# Mutations in a minibinder against a SiaC family protein

The target is a SiaC family regulatory phosphoprotein domain-containing protein from Bacteroidales.

Target sequence: MILSPLSHPLHLLPTEDEPEVLLDKESNIFRFTGKSMPEDPGKVFTPVMDWVSEYVKSPNPSTCIEFKMDYYNSSTARFFVEMLELFEDIHGKDSDIKILWYYHVDDVVIQERGEDLQAVISLPFEFIIYT

Starting binder sequence: MKYSIEVNVDGELVSIYVRITDDVVYALIIFEKDDIFKTFRVNEPDIEDIVEFLRGFNLDDEDREDLDEFIEELLEVVEELIEEQ

All structures and binding outcomes described here are computed predictions, not experimental measurements.

## Trial 1: S15A

After S15A, predicted binding stays about level with the starting design, which remains the current lead. On the binder's second strand, alanine rests against target Arg78 as serine does, suggesting that the hydroxyl adds little.

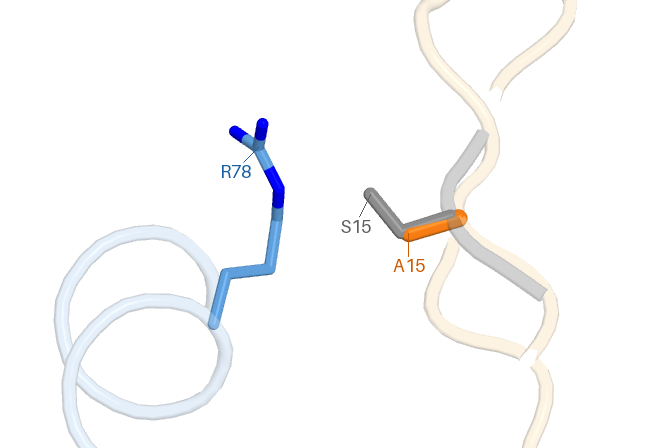
S15A beside target Arg78, with the old side chain in gray, the new one in orange and the target in blue. The close-ups each come from a single predicted structure, whose polar contacts are dashed; the text counts only contacts that most of the models share.

## Trial 2: F37W

For F37W, the prediction is weaker binding. Binder Phe37, on the fourth strand, lies against target Ala77 and Arg113. Tryptophan also reaches target Tyr72 and Ser74, and the binder backbone gains hydrogen bonds to that serine. These additions do not explain the loss, though the larger ring may fit less comfortably.

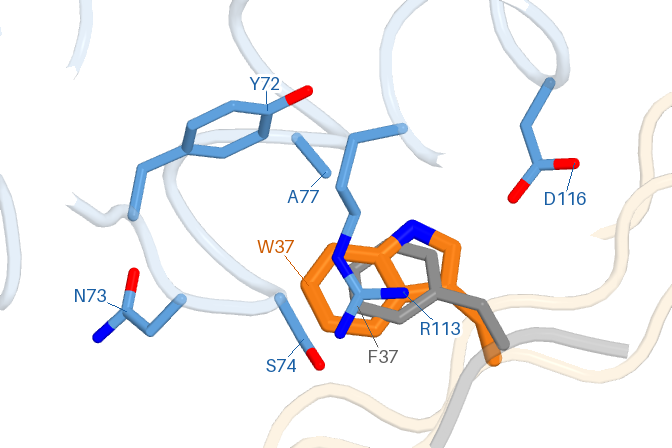
F37W with target Tyr72, Ser74, Ala77 and Arg113.

## Trial 3: Y26D

Applied to this binder, Y26D is predicted to be roughly neutral. Aspartate preserves this third-strand position's contact with target Ala119. Binder Arg19 gains a hydrogen bond to target Ser122, and binder Thr39 trades packing against target Asp116 for a hydrogen bond, without evident benefit.

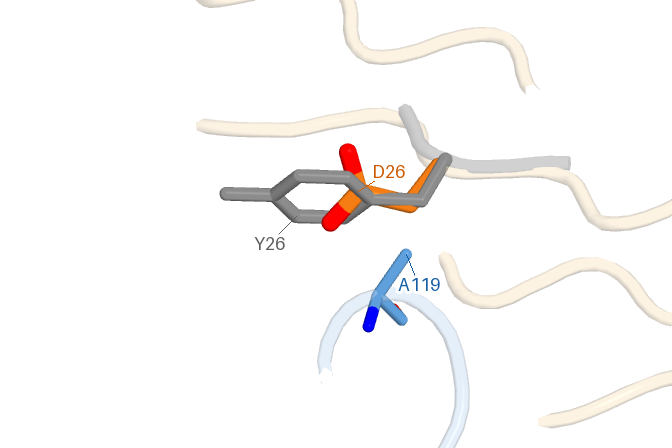
Y26D beside target Ala119.

## Trial 4: A27T, L28P and F37L

As modelled, A27T, L28P and F37L are a large loss for binding. In the current lead, Ala27 grazes target Val120, Leu28 meets target Asp116 and Val120, and Phe37 covers target Ala77 and Arg113. The variant cannot be placed reliably. Proline, lacking an amide hydrogen, may disrupt the third strand, but its effect is not isolated.

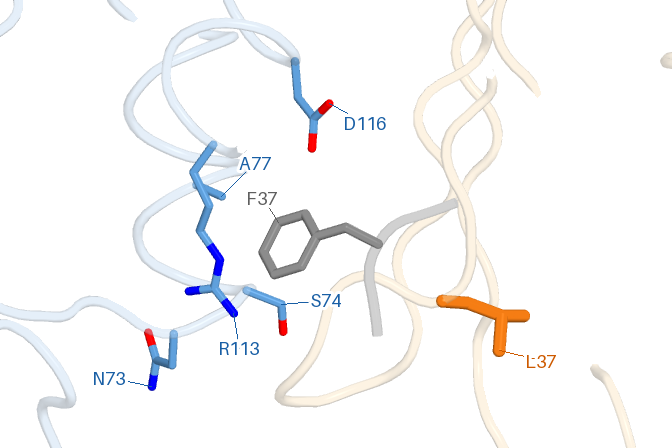
F37L with target Asn73, Ser74, Ala77, Arg113 and Asp116.

## Trial 5: K2V, L28M and F37A

The effect of K2V, L28M and F37A is to reduce predicted binding sharply. No dependable complex emerges, so any explanation is inferred. Valine cannot reproduce the salt bridges from binder Lys2, on the first strand, to target Glu85 and Glu88. Alanine removes the ring facing target Ala77, and methionine reshapes the surface facing target Val120.

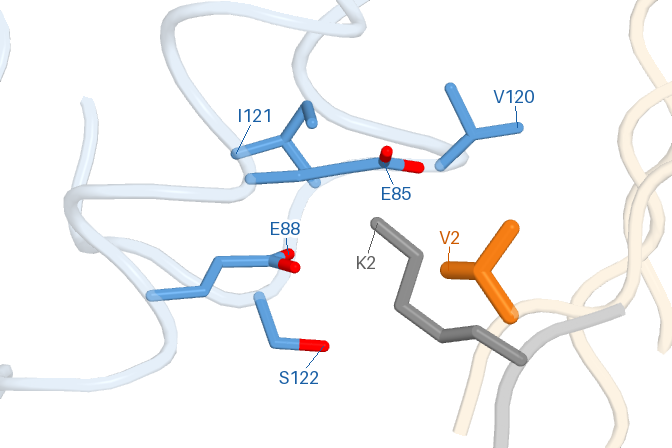
K2V overlaid on the earlier pose, near target Glu85, Glu88 and Val120.

## Trial 6: S15L, F31W and F37Q

After S15L, F31W and F37Q, modelled binding falls far below the current lead. Binder Leu15 still meets target Arg78, and binder Trp31, like phenylalanine, only skims target Ser74. Binder Gln37 keeps target Arg113 but loses Ala77, so poorer nonpolar packing is one plausible cause.

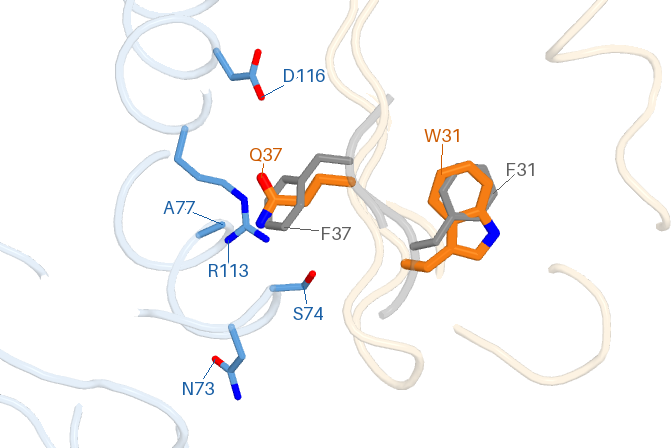
F37Q and F31W with target Ser74, Ala77 and Arg113.

## Trial 7: E32Q

For E32Q, the prediction is little difference. This binder loop residue loses its salt bridge to target Arg78 but keeps its backbone hydrogen bond to target Ser74. The charge seems dispensable, perhaps because binder Ile30 now leans on that arginine.

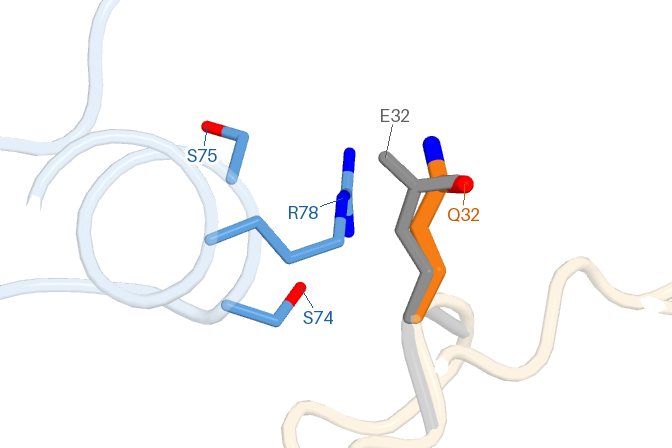
E32Q near target Ser74, Ser75 and Arg78.

## Trial 8: Y17D, L28Y and E32Y

Applied together, Y17D, L28Y and E32Y are predicted to be highly detrimental. The bound arrangement becomes uncertain. Binder Tyr17, on the second strand, originally covers target Val81 and Val120, a nonpolar patch that should suit aspartate poorly. Binder Tyr28 may crowd target Asp116 and Val120, and binder Tyr32 cannot form the salt bridge to target Arg78.

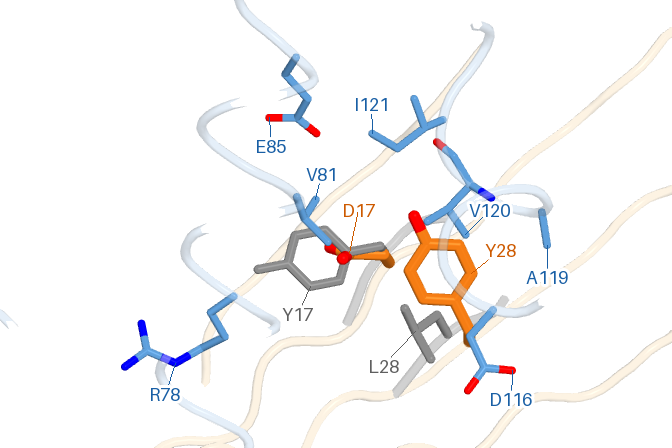
Y17D and L28Y overlaid on the earlier pose, near target Val81, Asp116 and Val120.

## Trial 9: Y26G

As modelled, Y26G is a large gain for binding, and the variant becomes the current lead. Binder Tyr26 presses against target Ala119, whereas glycine only brushes target Ala119 and Val120. Removing the side chain may let the binder's sheet settle more comfortably against this target helix, which would also explain why aspartate, still touching the alanine, brings no gain. Binder Thr39 acquires a hydrogen bond to target Asp116, but that bond also appears with Y26D and is unlikely to suffice alone.

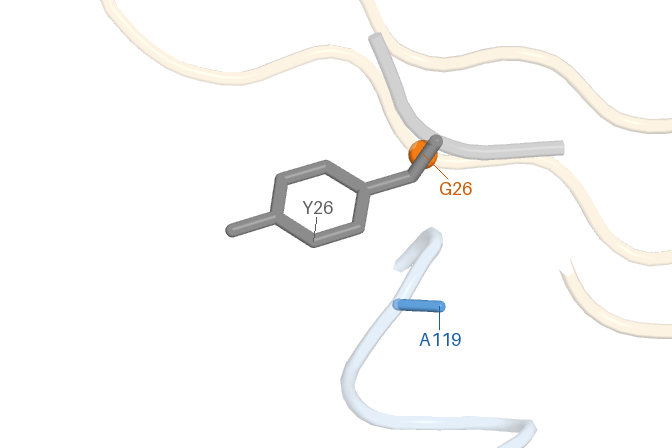
Y26G beside target Ala119.

## Trial 10: L13M

The effect of L13M is to leave predicted binding essentially unchanged, so leucine stays. On the second strand of the current lead, Leu13 scarcely reaches target Arg78, and methionine finds no lasting contact. The position appears peripheral.

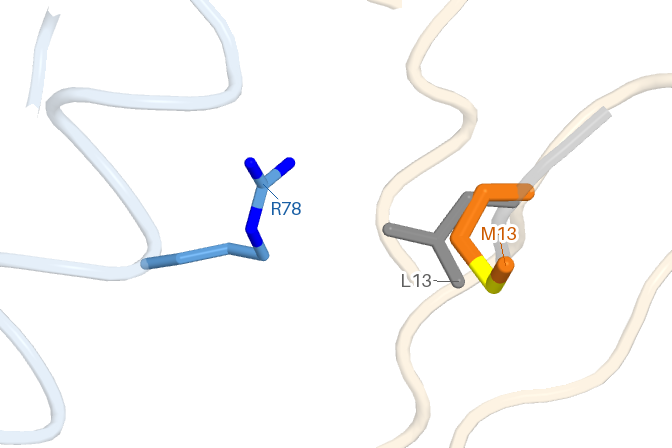
L13M near target Arg78.

## Trial 11: G26R, A27I and F37L

After G26R, A27I and F37L, computed binding drops steeply from the current lead. The binder shifts: its Arg26 contacts target Ala119, its Ile27 has no stable partner, and its Leu37 leaves target Ala77 and Arg113 for Asp116 and Ala119. Binder Lys2 loses its salt bridge to target Glu85, and binder Tyr17 loses target Val120. Renewed bulk at position 26 and the missing ring could both contribute.

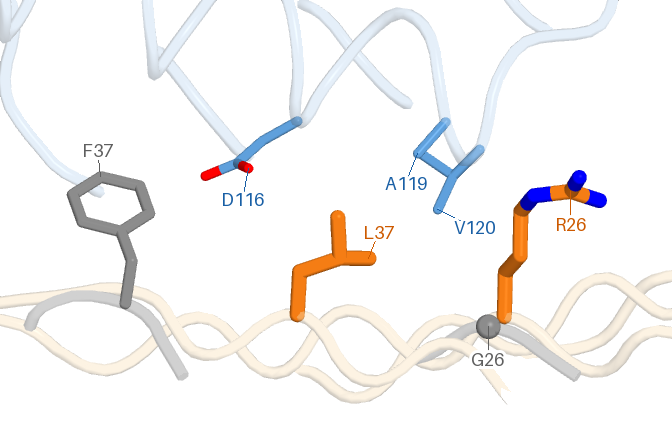
F37L and G26R near target Asp116, Ala119 and Val120, with the old binder overlaid on the new pose.

## Trial 12: E6I, Y17F and G26A

For E6I, Y17F and G26A, the prediction is weaker binding. Binder position 6 remains marginal to target Arg78, while binder Phe17 holds target Val81 but loses Val120. Binder Ala26 restores packing against target Ala119, and binder Thr39 stops packing against target Asp116. Even a methyl group may hold the sheet away, although the missing tyrosine hydroxyl could also matter.

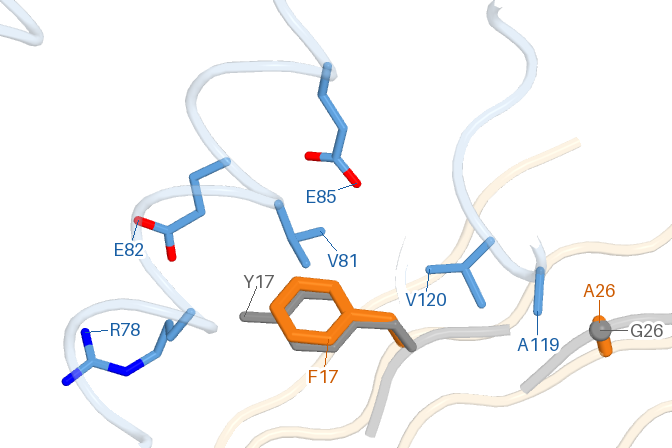
Y17F and G26A with target Val81, Glu82, Ala119 and Val120.

## Trial 13: E6Y, R19N and L28E

Applied to this binder, E6Y, R19N and L28E are predicted to be severely detrimental. No trustworthy placement results. In the current lead, Glu6 hardly reaches target Arg78, whereas Arg19 hydrogen-bonds to the backbone of target Ala119 and touches target Val120 and Ser122. Asparagine may be too short to substitute, and binder Glu28 would probably be repelled by target Asp116.

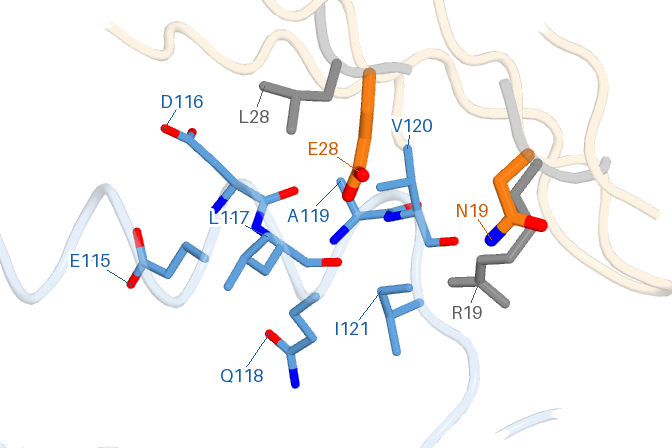
R19N and L28E overlaid on the earlier pose, near target Asp116, Ala119 and Val120.

## Trial 14: E32D

As modelled, E32D is of little consequence for binding and is not retained. The shorter acid keeps the salt bridge to target Arg78 and adds a hydrogen bond to target Ser74. Together with E32Q, this suggests a loop tolerant of similar polar residues.

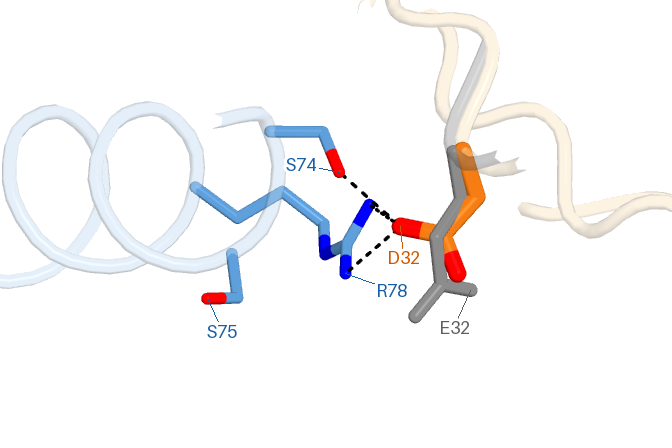
E32D near target Ser74, Ser75 and Arg78.

## Trial 15: E32D, V42I and P45G

The effect of E32D, V42I and P45G is to reduce predicted binding greatly. The salt bridge to target Arg78 persists, and binder positions 42 and 45 lack stable target contacts before and after. Since E32D alone is neutral, the other mutations are implicated, perhaps through altered fourth-strand packing or a loop loosened by glycine. Binder Asp35 loses its hydrogen bonds to target Ser74, consistent with an indirect effect.

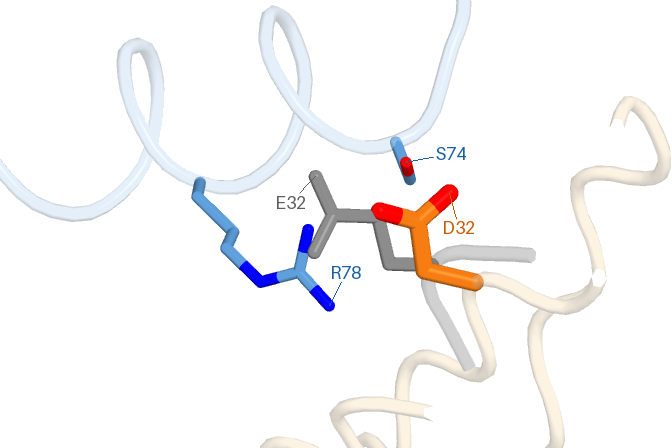
E32D beside target Ser74 and Arg78.

## Trial 16: L28H

After L28H, predicted binding falls far below the current lead. Histidine retains contact with target Val120 but loses leucine's packing against target Asp116. This single mutation isolates binder position 28, where a flat, polar ring apparently cannot replace a branched nonpolar side chain.

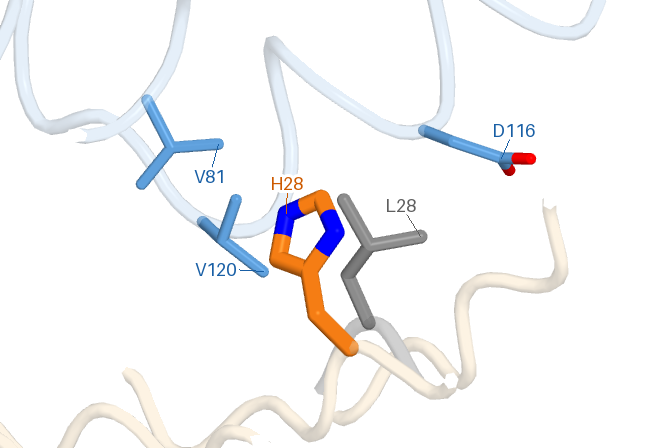
L28H with target Val81, Asp116 and Val120.

## Trial 17: I30L, D35N and E48N

For I30L, D35N and E48N, the prediction is stronger binding, and all three enter the current lead. Binder Leu30, like isoleucine, lies against target Ser74, Ala77 and Arg78. On the fourth strand, binder Asn35 gives up the hydrogen bond to the side chain of target Ser74, keeps the one to its backbone, and gains one to target Tyr71. The backbone of binder Phe31 also bonds to that serine.

Binder position 48, in the first helix, makes no persistent target contact. A better fit around target Tyr71 and Ser74 is plausible, but no single mutation can be credited.

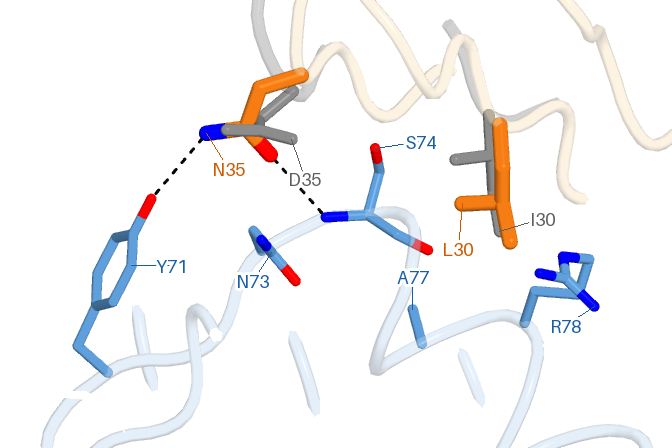
D35N and I30L with target Tyr71, Asn73, Ser74, Ala77 and Arg78.

## Trial 18: F70L

Applied to this binder, F70L is predicted to be about neutral and is not retained. Neither residue at this position in the binder's second helix steadily engages the target.

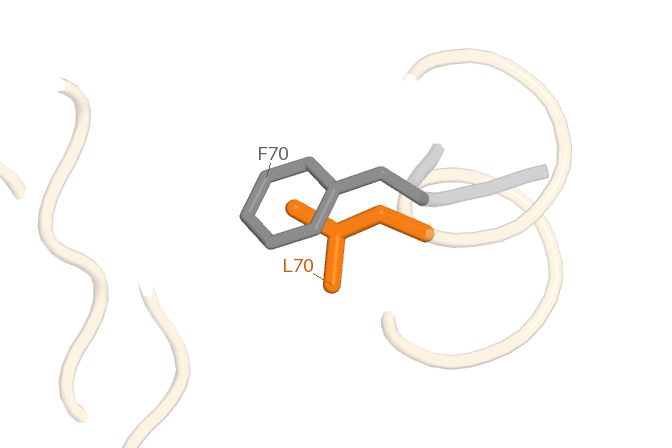
F70L, with no target residue near enough to be drawn.

## The resulting design

The best design overall carries Y26G, I30L, D35N and E48N. It has a confidently modelled interface and is predicted to bind far better than the start.

Final sequence: MKYSIEVNVDGELVSIYVRITDDVVGALILFEKDNIFKTFRVNEPDINDIVEFLRGFNLDDEDREDLDEFIEELLEVVEELIEEQ

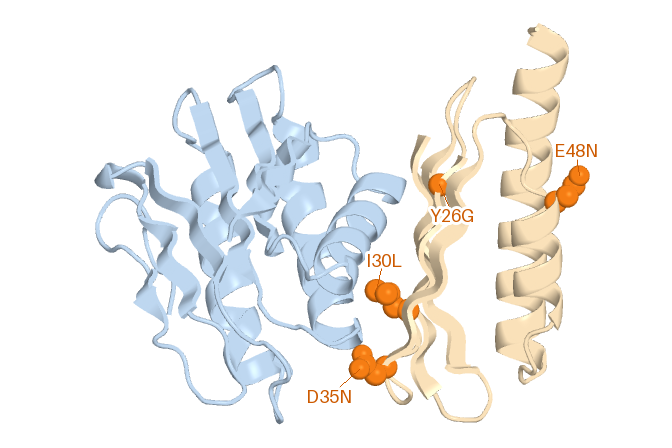
The final complex, with the target pale blue, the binder pale orange and side chains that differ from the start as orange spheres.

## What the target wants from a binder

The predictions favor a sheet that lays nonpolar side chains against the target's helices. The clearest preferences are binder Leu28 against target Asp116 and Val120, binder Phe37 against target Ala77 and Arg113, and binder Gly26 opposite target Ala119. Binder Tyr17 and Leu30 extend this surface, although neither is tested alone.

Polar contacts surround it in the favored model: binder Lys2 with target Glu85 and Glu88, binder Arg19 with the backbone of target Ala119, binder Asn35 with target Tyr71 and Ser74, and binder Thr39 with target Asp116. Their separate contributions remain unresolved. Near target Arg78, binder positions 13, 15 and 32 tolerate conservative changes.

In the binder, the predictions disfavor histidine at 28, tryptophan at 37 and bulk at 26. Less directly, combined mutations argue against proline or charge at 28, loss of the ring at 17 or 37, and disturbing Val42 and Pro45 together.